# Shaping a minibinder against a STAS-like protein

The surface this binder covers, on a STAS-like domain-containing protein from Vibrionaceae, is part loop and part helix. The loops present phenylalanines and a proline, while the helices offer a hydrophobic strip bordered by glutamates and arginines. The 81-residue minibinder lays two helices across both regions.

The target sequence: MSKEIKLSSHMKFAHARYRKDGGDNSAEAFREDVLLPALKKNSTVTLDMTSDFGFPMSFSEELFGGIIRRGDLSAEELLTQLNVVSDDPFESDLIIRLIKRAKS

The starting binder: EEEEEEEEFDFDDDDDDEFFSSSELKELKREYKPVIKKFQKLYSKLLDNKNDAALKYLDLKEEIITKYFKKQYKKLEKKAQ

Backbone model:
């Protein structure tokens, strides 16, 4: 089973790590409400990070690093299930490298 | 001391002040995205070097800048409503 998610469909301006700062535009909100539930229900999730504004590295680090730090998935499990795509391959490659280096 | 005039004055189309707010939002997007991409490149280099202190410093700098752009975005979004 696989699912496709476009991150920019869930927020107009990604800018914050935590709900208290960005509400629904935060990495925490997207991680907890959208991405993790999809990863639990599907073998593979394709996450499209193409956007008009881009995603700050602090946002991306909290989104993906937060999964690993919280113990929801290991980096290896996340890399197996998650396929990150973007109209800028540098961005998607960087996210993969970020996940590989995340340690708690 | 000569200024280049890059735009002709199209005052006939300026009846709609709300249109200027939309143009300002487009300009904000064009200003912000290259900044985000620059931070991505810097982050990439620091990941290669395993420099955790520099990565933390870069993260803090990015957060200050994104907070500034968030404030500008909120002003323009409200104006465009």
């Amino acid at each position: 089973m696989s699912k496709e998610i476009k991150l920019s469909s869930h927020m107009k301006f990604a800018h914050a790590r935590y709900r208290k700062d960005g509400g629904d535009n935060s990495a925490e909100a997207f991680r907890e409400d959208v991405l993790l539930p999809a990863l639990k229900k599907n073998s593979t999730v394709t996450l499209d990070m193409t956007s008009d504004f881009g995603f700050p590295m602090s946002f991306s680090e909290e989104l993906f690093g937060g999964i690993i730090r919280r113990g929801d998935l290991s980096a290896e499990e996340l890399l197996t299930q998650l396929n990150v795509v973007s109209d800028d391959p540098f961005e998607s490659d960087l996210i993969i490298r970020l996940i590989k280096r995340a340690k708690s | 001391e000569e200024e280049e005039e890059e735009e002709e004055f199209d005052f006939d189309d300026d009846d709609d002040d709300e249109f200027f707010s939309s143009s300002e939002l487009k300009e904000l997007k064009r200003e912000y995205k290259p900044v985000i991409k620059k931070f991505q490149k810097l982050y990439s280099k620091l990941l290669d070097n395993k420099n955790d202190a520099a990565l933390k410093y870069l993260d803090l700098k990015e957060e200050i800048i994104t907070k500034y752009f968030k404030k500008q975005y909120k002003k323009l979004e409200k104006k465009a409503q």

All structures and outcomes here are computed, with binding judged by scoring modelled complexes rather than by measurement. Each mutant is made from, and compared with, the best design so far, called the incumbent. Residues belong to the binder unless marked as the target's.

1. What does F69→Y + Y73→H do on the second helix? It brings a large predicted loss, and the starting design remains the incumbent. Y73 originally rests against the target's F13 and F53, while F69 only grazes that F13. The mutant cannot be placed reliably, so its contacts are unknown. A smaller, more polar histidine may suit the phenylalanines poorly, though either change could be responsible.

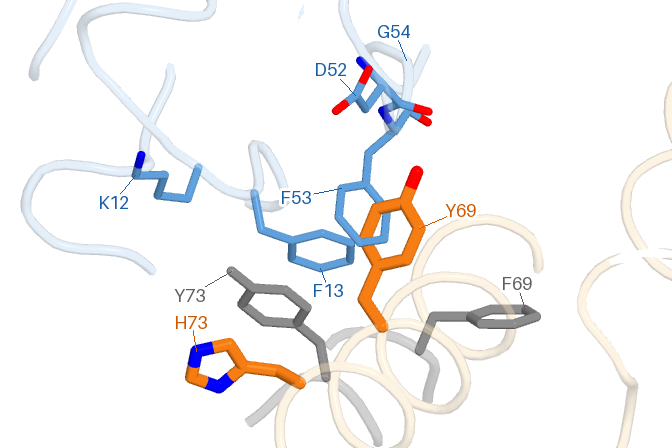
F69→Y + Y73→H laid onto the earlier pose near the target's F13 and F53, with old side chains gray, new ones orange and target residues blue. Dashes in these pictures mark polar contacts in a single prediction; the discussion ignores those that don't recur across predictions.

2. How does S44→E + E62→M fare? Computed binding goes down sharply, and the pair is dropped. In the incumbent, S44 hydrogen-bonds to the target's R97, and E62 to the backbone of the target's M57 and S58 and to that serine's side chain. No trustworthy pose emerges for the mutant. Methionine is a poor substitute for a carboxylate as a hydrogen-bond acceptor, which makes it a plausible culprit.

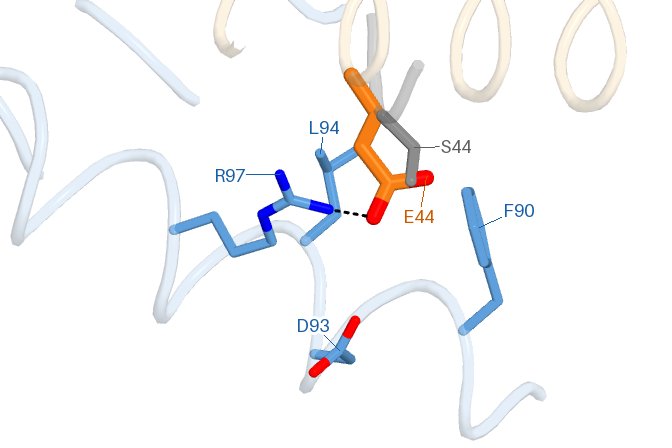
S44→E beside the target's F90, D93, L94 and R97.

3. What comes of K29→Y + K70→L? The mutant is inferior by the score and is set aside. Y29 keeps the lysine's packing on the target's F53 but gives up its contact and salt bridge with the target's D52. L70 still meets the target's H15 but no longer its F13. Both changes thin the coverage of the loops, which may explain the loss.

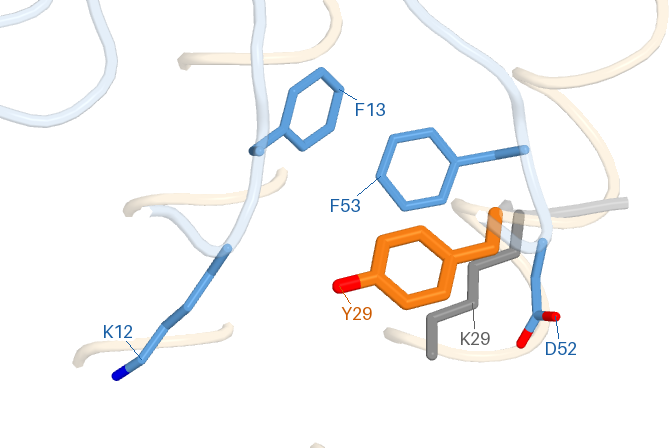
K29→Y near the target's F13, D52 and F53.

4. What about Q40→E + S44→E on the first helix? Predicted affinity is essentially unchanged, so the incumbent stays. E40 packs more widely than glutamine but swaps a hydrogen bond to the target's E91 for like charge near its D88 and E91. E44 forms a salt bridge with the target's R97, and the effects may cancel. Since E44 is tolerated here, suspicion for the second mutant shifts toward E62→M.

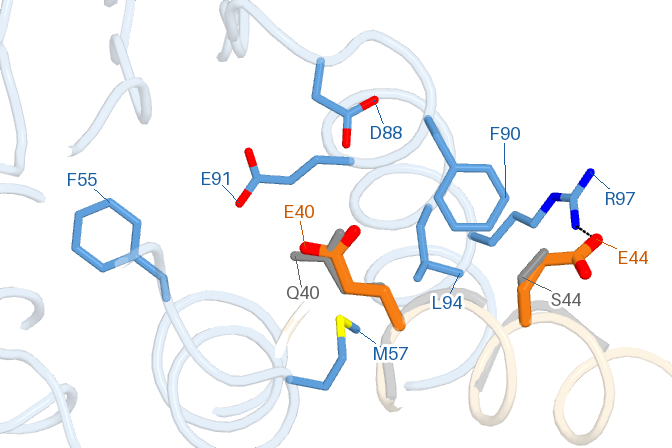
Q40→E + S44→E among the target's D88, F90, E91, L94 and R97.

5. How does the binder respond to Y32→A? Predicted affinity is lower, and the tyrosine stays. Its ring touches the target's F13 and F53, whereas alanine reaches only the latter. I36 picks up contact with both phenylalanines but lets go of the target's P56. This lone change suggests that the pocket favors a bulky side chain.

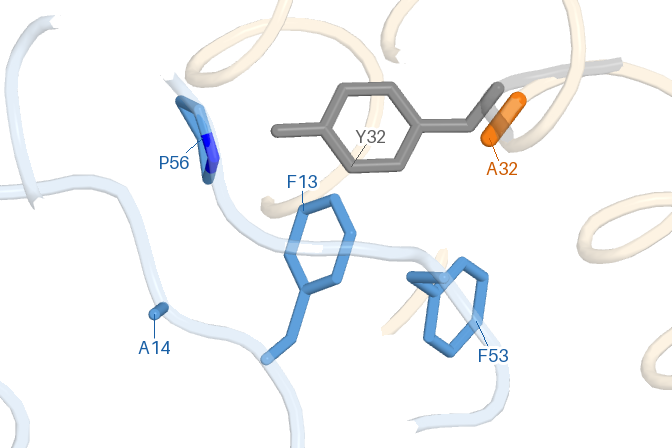
Y32→A next to the target's F13, F53 and P56.

6. Where does E62→S + E63→D lead? To a predicted loss, so neither is kept. S62 merely brushes the target's P56, without the glutamate's hydrogen bonds to the target's M57 and S58. D63 bonds to that S58 but loses the salt bridge to the target's R17, and T66 also leaves the target's P56. The shorter side chains seem to lack the necessary reach.

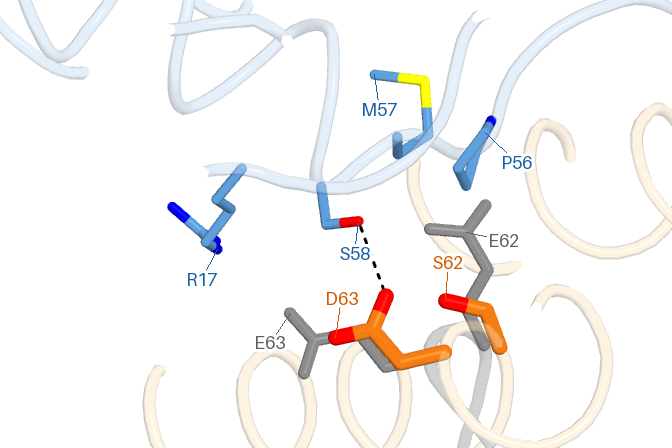
E62→S + E63→D facing the target's R17, P56, M57 and S58.

7. What happens with Y32→T + L47→D? The mutant is far inferior by the score and is discarded. It removes the ring lying on the target's F13 and F53, and the leucine lying along the target's R97 and R101. Aspartate could in principle pair with an arginine, but the modelled pose is too uncertain to read. Losing packing at both ends of the interface is a possible cause.

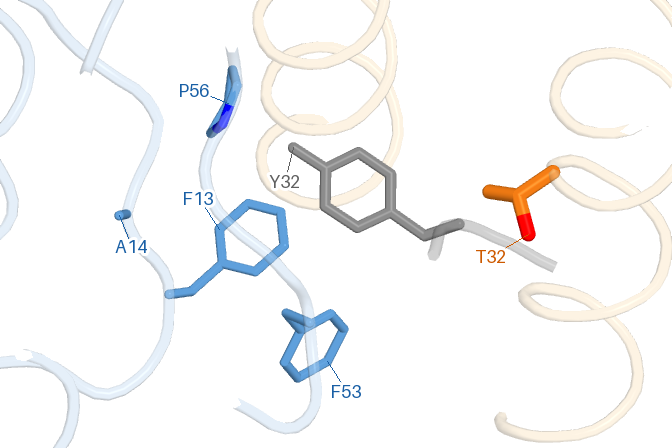
Y32→T laid onto the earlier pose beside the target's F13, F53 and P56.

8. How does S44→A + E63→R compare? It is about level by the score, and the incumbent holds. A44 loses the hydroxyl's bond to the target's R97, but keeps the backbone bond and adds packing on the target's L94. R63 trades a salt bridge with the target's R17 for like charge, while packing against the target's R17 and S58. Neither original side chain appears essential.

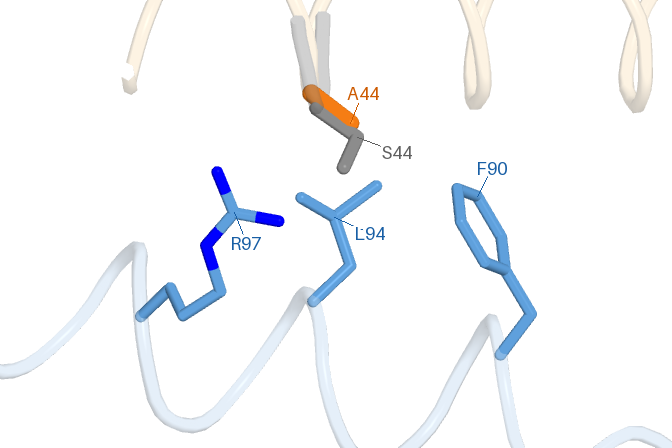
S44→A with the target's F90, L94 and R97.

9. What is the effect of S44→R + F69→M? Computed binding goes down, and both are left behind. R44 forms a salt bridge with the target's D93 but puts positive charge beside the target's R97, formerly the serine's hydrogen-bond partner. M69, like the phenylalanine, hardly reaches the target's F13. Repulsion would fit the tolerance of alanine and glutamate at 44, though M69 may contribute.

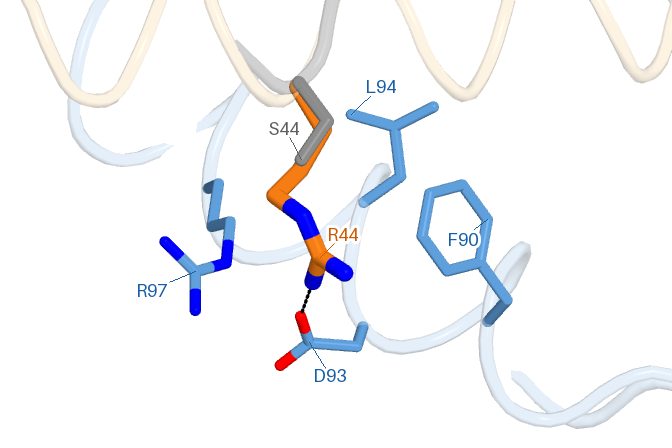
R44, from S44→R, among the target's F90, D93, L94 and R97.

10. What does Q40→K do? It gives a predicted gain and becomes the incumbent. Lysine keeps the glutamine's packing on the target's M57 and L94, adds the target's F90, and turns the hydrogen bond with the target's E91 into a salt bridge. A hydrocarbon stem with a positive tip seems well matched to this greasy, acid-edged spot. The binder's D52 also pairs with the target's R101, although it did so in mutants four and six without a net gain.

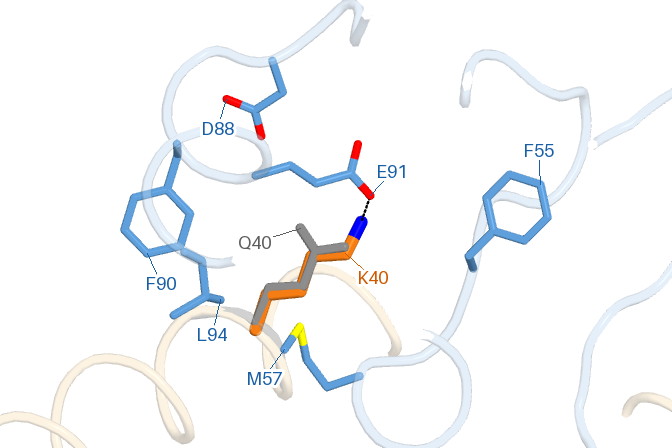
Q40→K amid the target's M57, D88, F90, E91 and L94.

11. And E31→V? Computed binding hardly moves, and the change is not adopted. Neither glutamate nor valine makes lasting contact with the target here. Nearby K33 settles against the target's F53, to no evident effect.

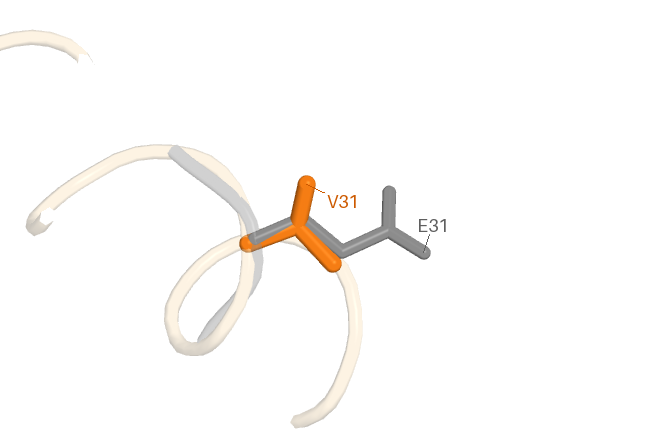
E31→V, with no target residue close enough to be drawn.

12. How does L55→I + D59→L turn out? Predicted affinity is higher, and both changes join K40 in the incumbent. I55 lies against the target's R101, as leucine did. L59 gives up the aspartate's salt bridge to the target's R17 and packs on the target's M57, S58 and E61. Meanwhile E63 pairs with that arginine, and Y43 gains the target's L94 and L98. Fuller hydrophobic packing is a likely reason, but the two changes are not tested separately.

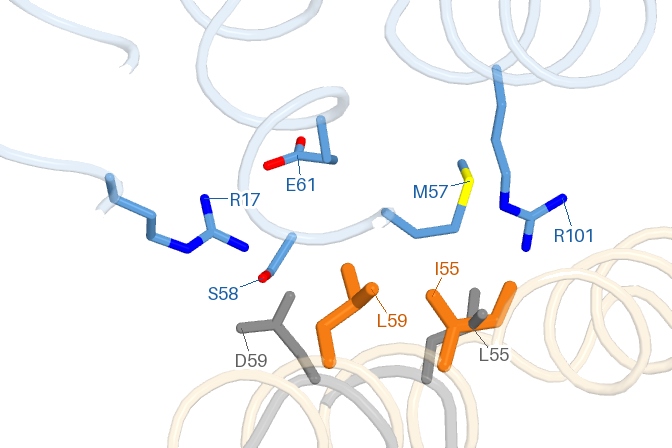
L55→I + D59→L with the target's R17, M57, S58, E61 and R101.

13. What follows from K29→R + K33→R? The mutant is superior by the score and takes over as incumbent. R29 still packs on the target's D52 and F53, with a hydrogen bond to that aspartate's backbone replacing the salt bridge. K33 had bonded to the same backbone and touched the target's F53, whereas R33 makes only glancing contact with the aspartate. L28 replaces L25 against the target's F53. These exchanges do not clearly explain the predicted gain.

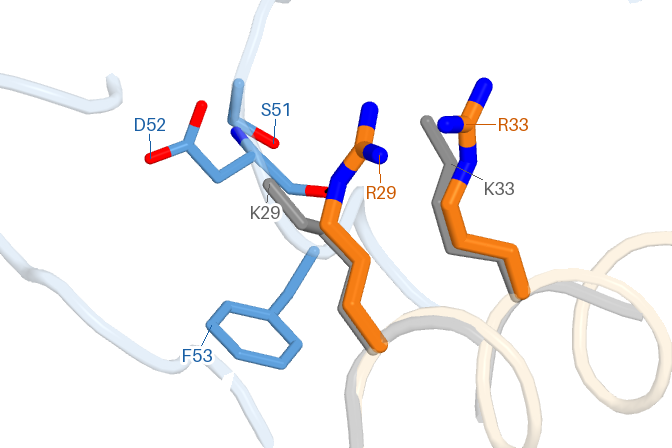
K29→R + K33→R by the target's S51, D52 and F53.

14. What difference does K41→L make? Next to none in predicted affinity, so lysine stays. Both side chains lean on the target's F90, suggesting that a stretch of hydrocarbon is enough, with or without a charge.

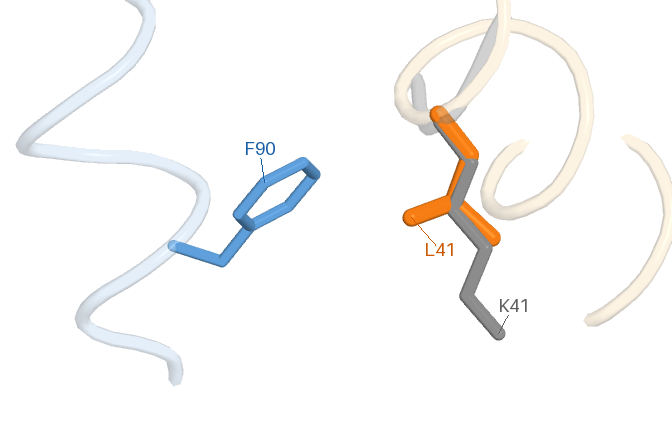
K41→L against the target's F90.

15. How does F39→E + L47→I perform? The result is a predicted loss, and the incumbent is retained. F39 has no steady contact with the target, and E39 only skims the target's M57. I47 keeps the leucine's packing on the target's R97 and R101, but K40 loses a hydrogen bond to the backbone of the target's F55. Phenylalanine may support the binder's own fold, though the contacts leave the cause open.

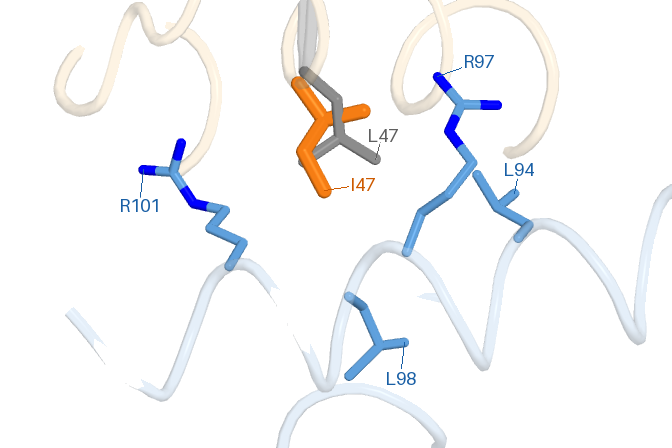
L47→I near the target's L94, R97, L98 and R101.

16. What about L47→M + K67→R? The two designs are about even by the score, so the pair is not carried forward. M47 lies along the target's R97 and R101 as leucine does, and R67, like lysine, scarcely meets the target's H15. Similar chemistry appears to give a similar interface.

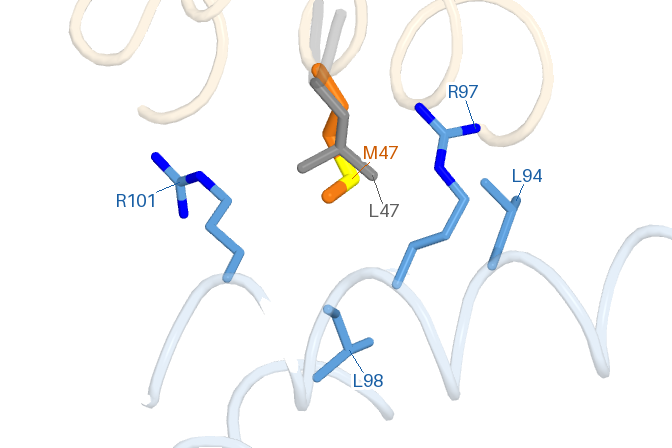
L47→M alongside the target's L94, R97, L98 and R101.

The best design overall is mutant thirteen, carrying K29→R + K33→R + Q40→K + L55→I + D59→L. It is far superior to the start by the score, and its interface is modelled with confidence.

Its sequence: EEEEEEEEFDFDDDDDDEFFSSSELKELRREYRPVIKKFKKLYSKLLDNKNDAAIKYLLLKEEIITKYFKKQYKKLEKKAQ

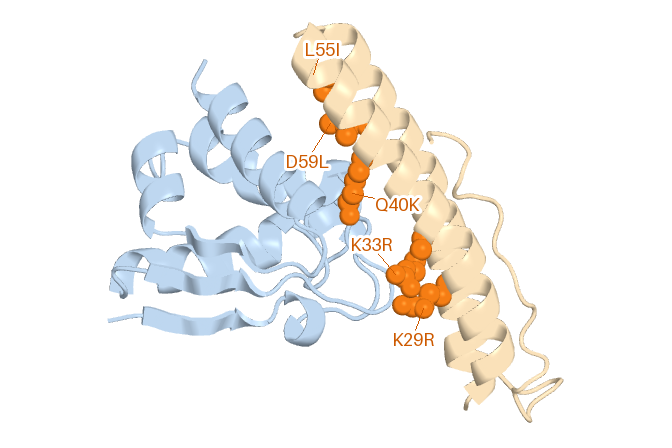
The final complex, with the target pale blue, the binder pale orange and side chains that differ from the start as orange spheres.

So what does this target want? On its loops, the predictions favor aromatic rings at binder positions 32 and 73 against the target's F13 and F53, with the firmer evidence for Y32. They also favor arginines at 29 and 33, tested only together, and glutamate at 62 to accept hydrogen bonds from the target's M57 and S58.

On its helices, they favor lysine at 40 to reach the target's E91, and leucine at 59, paired with isoleucine at 55. Y43 covers the target's M57, L94 and L98, and leucine or methionine at 47 lies along its R97 and R101, which pair with the binder's D48 and D52. Positions 31, 41, 63 and 67 look forgiving. The predictions argue against shrinking Y32 and, from paired changes, against replacing E62, putting an acid at 39 or 47, or placing positive charge at 44 beside the target's R97.